# Nanobody design against a SnoaL-like domain-containing protein

Target, a SnoaL-like domain-containing protein from Actinomycetes: MDEKSVTELVGRYIAIWNESDDRARRALLDDVFTPGATYVDPNTAAEGAPAIDRYIAAAQRNFGGMSFTFGEVLTHHDAVHFAWQVGPAGGAPVVGGFDVAWLDGGRIARLYGFFTGC

Starting nanobody, numbered sequentially: EVQLLESGGGEVQPGGSLRLSCAASGFTISSYDVHWYRQAPGKQREWVSTIYSSGSTYYAESVKGRFTISRDNAKNTLYLQMSSLRAEDTAVYYCARGDTEKPLYLVWGQGTLVTVKP

Here is the predicted structure of the unmutated complex.
């Protein structure tokens, strides 16, 4: 994938975290992740779309009303690195980090999240 | 042990005022970003306001100009001054801090009920 297409994919991934409607969120997730995708961060190691969706939904209940954004996207071959942050809209971030992902057929097959400042 | 204890809830007439308090123990309140959330009956918990460790403050659009977040570092206490109260402000109000062991999760208080009579 070219850099623009990878950046658009990262944008759709971040949109999952900002989508509070259960049906819409799951539709975005199925578009972004491969069916057997893995998601790992310090809080969880999830396999498959249902487990990833449950984790994101639970996390959203803890920071509802805040916004995720993303920063610089770096990519080569099927590897992707991007920064992200979450906080009140218009305010400074309260949590930040970066993700490293591996792509398969234009979707995320593996994702590793790392948090900073916590 | 980190603990948060809300108080000051009660019944009030529309247009009235209340001040909520949140006594913090097990941590220094000025060293963290701390938040108010609320949960109306049958709805999900929503973010109301944040005071950052820096002292900067931010508010949800629905409460701007009516609510003021503050803290008293000597008493290790967070406040929410509410004025011009409306029926839609009826909710259980919670104070919260980020969970340093589980990023994207919050440590919650028990909540205090605010009822604005019709």
């Amino acid at each position: 994938m070219d850099e623009k297409s990878v950046t658009e994919l990262v944008g759709r991934y971040i949109a999952i975290w900002n989508e509070s409607d259960d049906r819409a969120r799951r539709a975005l997730l199925d578009d972004v992740f491969t069916p057997g995708a893995t998601y790992v961060d310090p809080n969880t190691a999830a396999e498959g779309a249902p487990a990833i969706d449950r984790y994101i939904a639970a996390a959203q209940r803890n920071f509802g009303g805040m916004s995720f954004t993303f920063g610089e996207v770096l990519t080569h071959h099927d590897a992707v690195h991007f920064a992200w942050q979450v906080g009140p809209a218009g305010g400074a971030p309260v949590v930040g980090g970066f993700d490293v992902a591996w792509l398969d057929g234009g979707r995320i097959a593996r994702l590793y999240g790392f948090f900073t400042g916590c | 042990e980190v603990q948060l204890l809300e108080s000051g809830g009660g019944e009030v007439q529309p247009g009235g005022s209340l001040r909520l308090s949140c006594a913090a123990s097990g941590f220094t309140i000025s060293s963290y970003d701390v938040h108010w959330y609320r949960q109306a009956p049958g709805k999900q918990r929503e973010w109301v306001s944040t005071i950052y460790s820096s002292g900067s403050t931010y508010y949800a659009e629905s409460v701007k100009g009516r609510f003021t977040i503050s803290r008293d570092n000597a008493k290790n206490t967070l406040y929410l001054q509410m004025s011009s109260l409306r029926a839609e402000d009826t909710a259980v109000y919670y104070c919260a801090r980020g969970d340093t062991e589980k990023p994207l999760y919050l440590v919650w208080g028990q909540g205090t009920l605010v009822t604005v009579k019709p």

The structures and binding effects described here, however plausible, are computed rather than measured.

## Trial 1

Arginine goes in place of Tyr58, a CDR2 residue resting on target Gly90 and Gly91. Applied to the starting design, this substitution is predicted to disfavor binding. No reliable pose emerges; in this setting, the flat ring may suit the glycine backbone better.

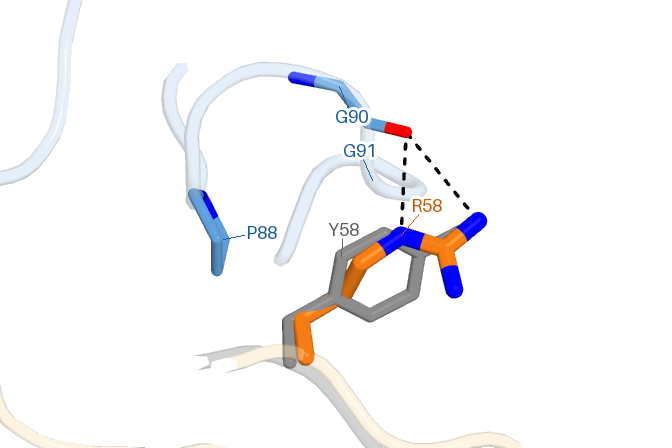
Arginine (orange) in place of Tyr58 (gray), with target Pro88, Gly90 and Gly91 (blue). Dashes in these pictures mark polar contacts in a single prediction; the discussion ignores those that don't recur across predictions.

## Trial 2

Leucine goes in place of His35, and isoleucine in place of both Tyr52 and Tyr105. His35 touches target Met66, Tyr52 hydrogen-bonds to target Ala92, and Tyr105 meets target Asn43 and Asn62. When these substitutions are applied, contact with the target is expected to weaken. The pose is uncertain, and no single change can be blamed.

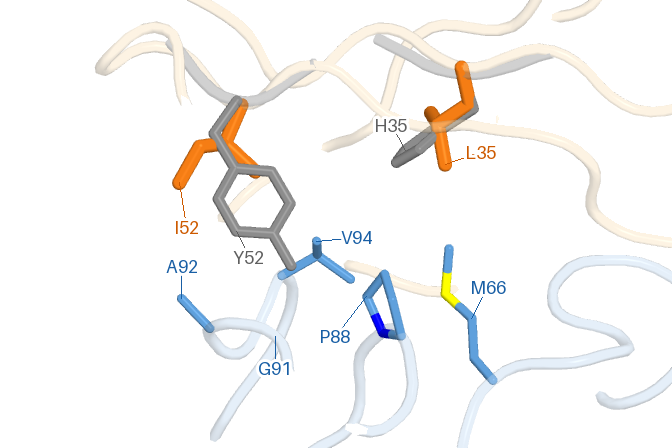
Isoleucine in place of Tyr52 and leucine in place of His35, overlaid on the earlier pose near target Met66 and Ala92.

## Trial 3

Asparagine goes in place of Asp33, a CDR1 residue lying against target Val94. Our model suggests that this does not appreciably affect recognition, so the incumbent stays. Asn33 only grazes target Pro93, Val94 and Cys118, while framework Tyr37 and Trp47 gain contacts. The negative charge appears dispensable.

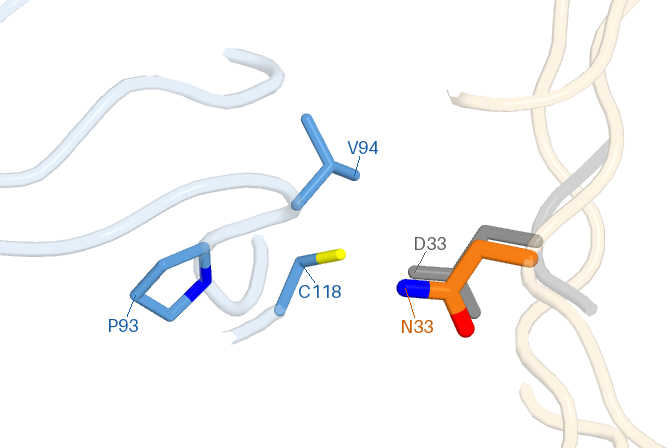
Asparagine in place of Asp33, with target Pro93, Val94 and Cys118.

## Trial 4

Isoleucine goes in place of Leu104, a CDR3 residue nestled among target Trp17, Phe68 and Phe115. This binder greatly underperforms the incumbent in predicted binding. It cannot be placed reliably; branching near the backbone may fit this aromatic pocket poorly.

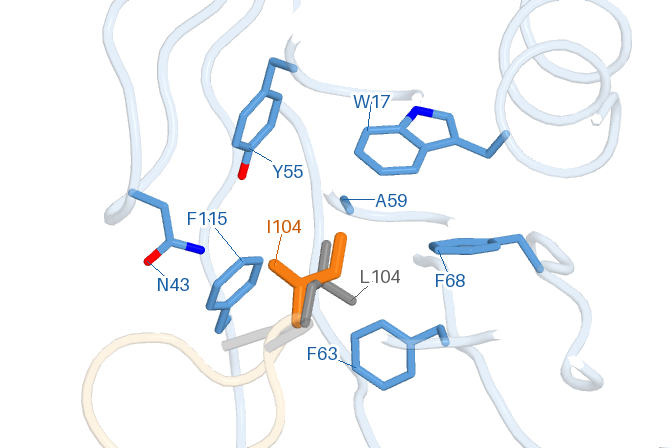
Isoleucine in place of Leu104, with target Trp17, Phe68 and Phe115.

## Trial 5

Serine goes in place of CDR2's Tyr52, which leans on target Ala92 and hydrogen-bonds to its backbone. Due to this substitution, the modelled interaction is severely undermined. The pose is unresolved, but serine is probably too short to supply either contact.

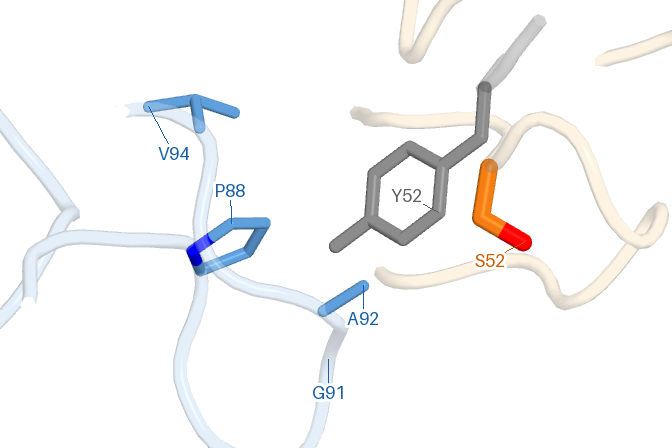
Serine in place of Tyr52, with target Pro88, Ala92 and Val94.

## Trial 6

Phenylalanine goes in place of CDR3's Tyr105, which touches target Asn43 and Asn62. What this does to predicted binding is improve it, and the variant becomes the incumbent.

Phe105 keeps both contacts and adds Tyr55, Ala58 and Ala59 on a target helix. Binder Tyr37 gains a hydrogen bond to the backbone of target Asn62, and binder Trp47 reaches target Gly65 and Met66. Losing the hydroxyl likely lets the ring settle against the helix's nonpolar face.

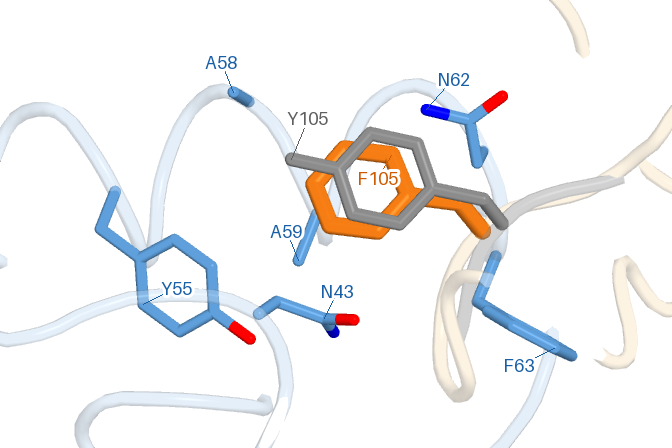
Phenylalanine in place of Tyr105, with target Tyr55, Ala58, Ala59 and Asn62.

## Trial 7

Histidine goes in place of Tyr52, leucine in place of Tyr58, and glutamine in place of CDR3's Glu101. The tyrosines hydrogen-bond to the target backbone at Ala92 and Gly90 respectively, while Glu101 brushes target Asn43. Applied to the incumbent, the set strongly disfavors computed binding. No dependable pose results. Disturbed loop contacts could be responsible, though the effects cannot be separated.

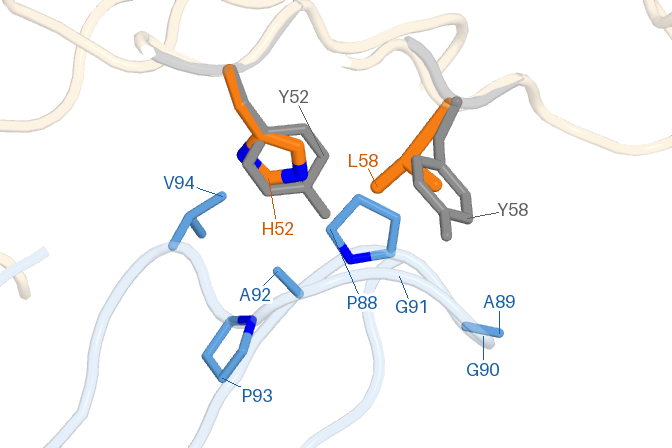
Leucine in place of Tyr58 and histidine in place of Tyr52, overlaid on the earlier pose near target Pro88 through Val94.

## Trial 8

Tyrosine goes in place of Asp33, which still touches target Val94. When this is applied, contact with the target is expected to weaken sharply. Without a trustworthy pose the cause is unclear, though this incumbent may accommodate the larger ring poorly.

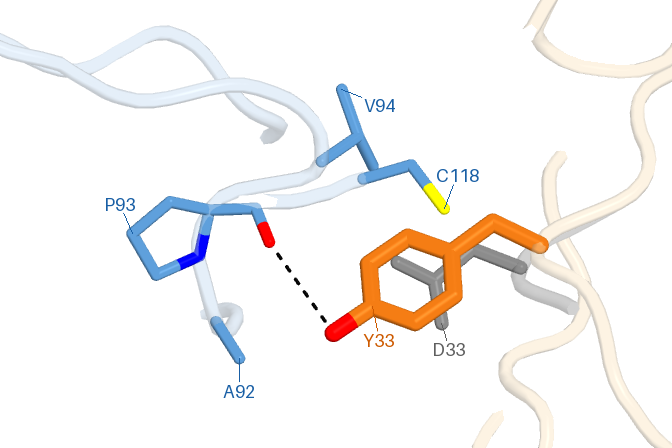
Tyrosine in place of Asp33, with target Pro93, Val94 and Cys118.

## Trial 9

Tyrosine goes in place of Asp33, threonine in place of CDR3's Lys102, and phenylalanine in place of Leu104. Asp33 touches target Val94, Lys102 skims target Asn43, and Leu104 sits among target Trp17, Phe68, Trp84 and Phe115. Our model suggests that the combination enhances recognition, and all three substitutions carry forward.

Phe104 keeps the pocket contacts and adds target Tyr55, Met66 and Val86. Tyr33 covers target Val94 and Val95, while Thr102 remains marginal. Binder Tyr37 shifts its hydrogen bond from target Asn62 to Phe63, and binder His35 leaves target Met66. Fuller pocket filling is a plausible explanation, but no substitution can take sole credit. Since Tyr33 alone fares badly, its effect apparently depends on its companions.

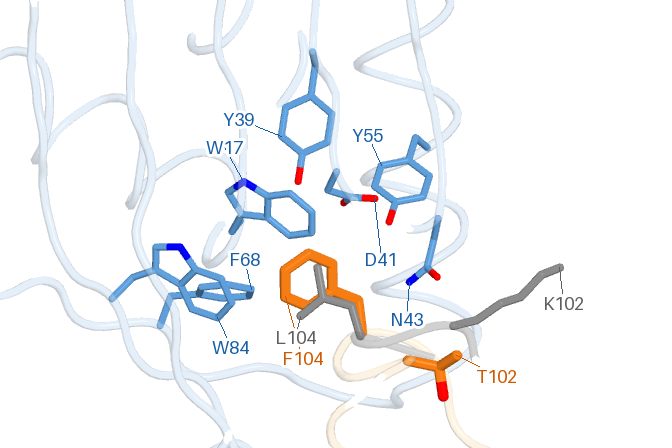
Phenylalanine in place of Leu104 and threonine in place of Lys102, with target Trp17, Asn43, Phe68 and Trp84.

## Trial 10

Tryptophan goes in place of Tyr52, methionine in place of CDR3's Asp99, and tyrosine in place of Phe104. Tyr52 hydrogen-bonds to target Ala92 and Pro93, Asp99 grazes target Val95, and Phe104 fills the pocket. This binder falls far short of the incumbent in predicted binding. Its pose is uncertain; burying a hydroxyl in the pocket is one of several possible costs.

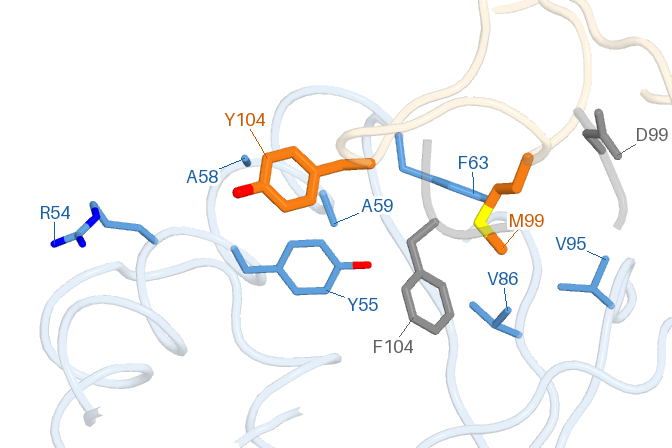
Tyrosine in place of Phe104 and methionine in place of Asp99, overlaid on the earlier pose near target Tyr55, Val86 and Val95.

## Trial 11

Phenylalanine goes in place of Tyr52, threonine in place of Asp99, and isoleucine in place of Phe105. Tyr52 and Asp99 sit as before, and Phe105 lies on target Tyr55, Ala58, Ala59 and Asn62. Due to these changes, the computed interaction is badly undermined. No clear pose emerges. Losing Tyr52's hydroxyl or Phe105's ring could each contribute.

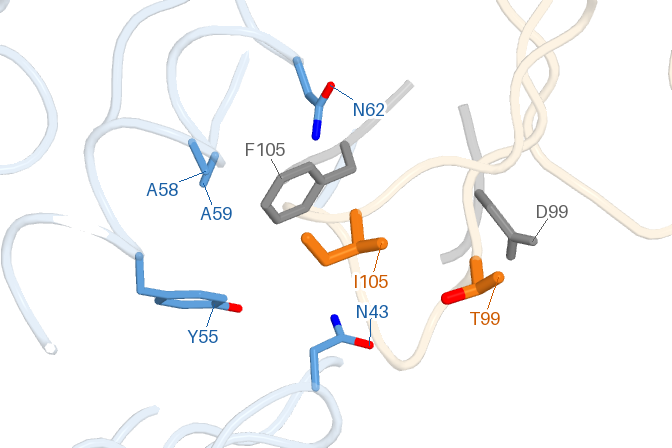
Isoleucine in place of Phe105 and threonine in place of Asp99, with target Tyr55, Ala59 and Asn62.

## Trial 12

Histidine goes in place of Tyr58, aspartate in place of Glu101, and leucine in place of Phe105. Tyr58 now rests on target Ala92, Glu101 brushes target Asn43 and Phe115, and Phe105 covers the helix. The effect on predicted binding is to reduce it greatly.

Leu105 trades the helix for target Asn43, His58 scarcely reaches target Ala92, and Asp101 only skims target Phe115. Framework Tyr37 and Trp108 lose contacts with target Phe63. Poorer helix packing may contribute, though it is not isolated here.

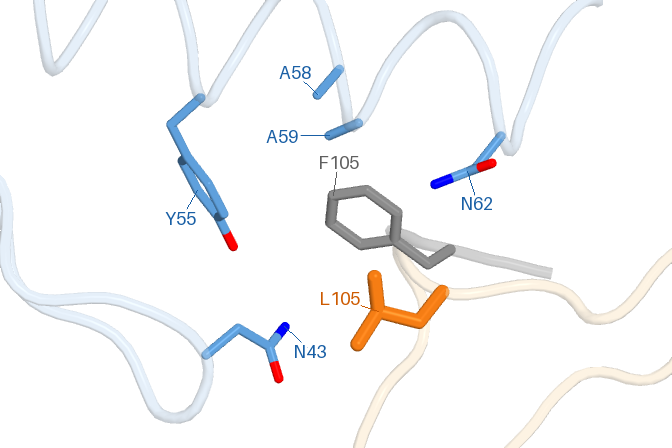
Leucine in place of Phe105, with target Asn43, Tyr55 and Asn62.

## Trial 13

Valine goes in place of Thr102, which only brushes target Asn43. Applied to the incumbent, this swap of hydroxyl for methyl is predicted to disfavor binding heavily. There is no reliable pose, and threonine's faint contact does not explain the loss.

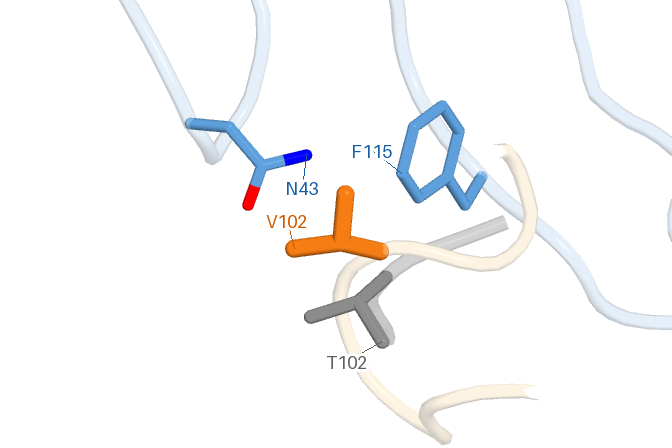
Valine in place of Thr102, with target Asn43 and Phe115.

## Trial 14

Isoleucine alone goes in place of Phe105, the ring on the target helix. When it is applied, contact with the target is expected to weaken greatly. Ile105 merely grazes target Asn62, and neighboring Phe104 exchanges target Val86 for Ala59. A branched aliphatic side chain apparently cannot cover the helix as the flat ring does.

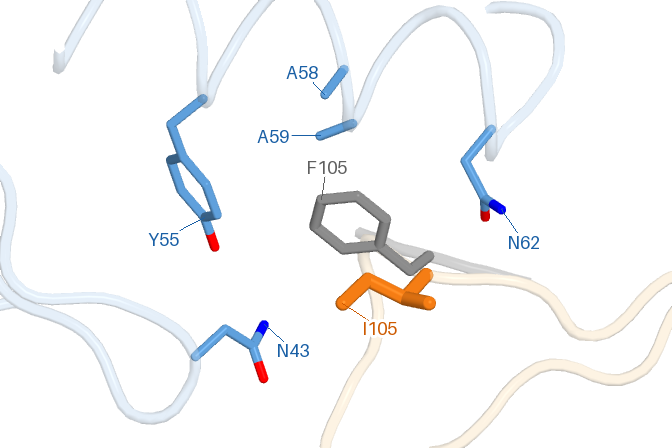
Isoleucine in place of Phe105, with target Tyr55, Ala58, Ala59 and Asn62.

## Trial 15

Arginine goes in place of Tyr58, which rests on target Ala92. Our model suggests that this enhances recognition, and the variant becomes the incumbent. Arg58 touches the same alanine, so contacts do not explain the gain. The contrast with trial 1 may arise because the tyrosine being replaced no longer lies on the target's glycines.

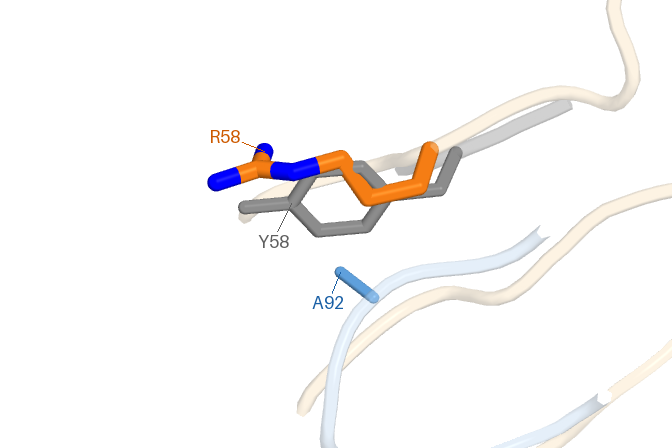
Arginine in place of Tyr58, with target Ala92.

## Trial 16

Serine goes in place of Tyr52, leucine in place of Phe104, and phenylalanine in place of CDR3's Leu106. Tyr52 engages target Pro93 and Val94, Phe104 fills the pocket, and Leu106 touches target Phe63 while its backbone hydrogen-bonds to target Asn62. This binder underperforms the incumbent in predicted binding by a wide margin. The pose is unresolved; removing two interface rings is a plausible cause, but Phe106 may also contribute.

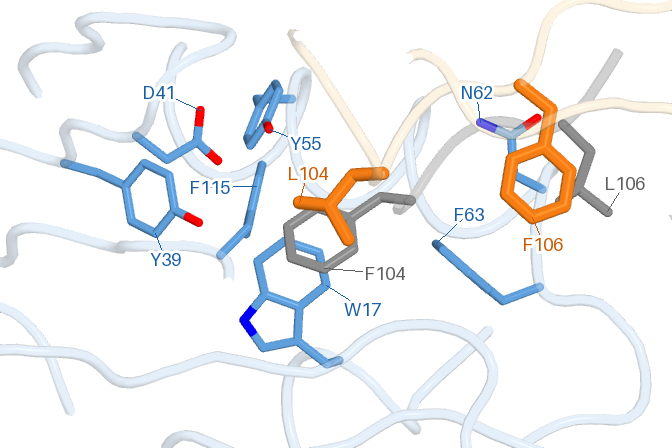
Leucine in place of Phe104 and phenylalanine in place of Leu106, with target Trp17, Asn62, Phe63 and Phe115.

## Final design

The best design comes from trial 15, carries Tyr33, Arg58, Thr102, Phe104 and Phe105, and is predicted to bind far better than the start, with a confidently modelled interface.

Final sequence: EVQLLESGGGEVQPGGSLRLSCAASGFTISSYYVHWYRQAPGKQREWVSTIYSSGSTRYAESVKGRFTISRDNAKNTLYLQMSSLRAEDTAVYYCARGDTETPFFLVWGQGTLVTVKP

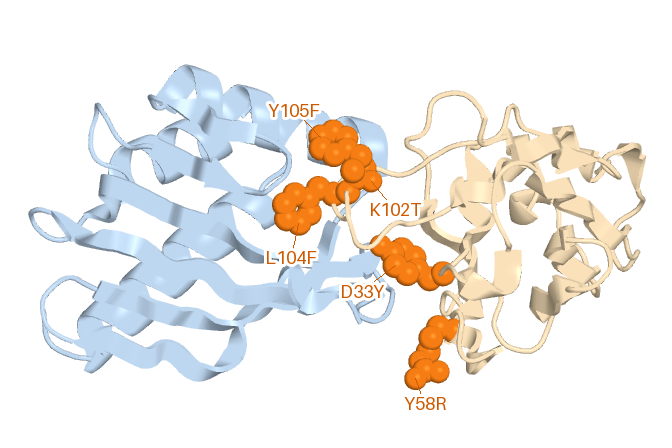
The final complex, with the target pale blue, the binder pale orange and the substituted side chains as orange spheres.

## What the target wants

The predictions favor two adjacent CDR3 rings: Phe104 in the target pocket lined by Trp17, Phe68, Trp84 and Phe115, and Phe105 on the target helix. Binder Tyr52 offers both a ring and a hydroxyl around target Pro93 and Val94. Framework Tyr37, Arg45 and Trp108, never varied here, hydrogen-bond to the target backbone from Arg61 to Phe63.

The predictions argue against isoleucine at binder positions 104 and 105, serine at 52 and valine at 102, and prefer phenylalanine to tyrosine at 105. Binder Tyr33 and Arg58 each appear in both losing and winning designs, so they are best judged together with the surrounding interface.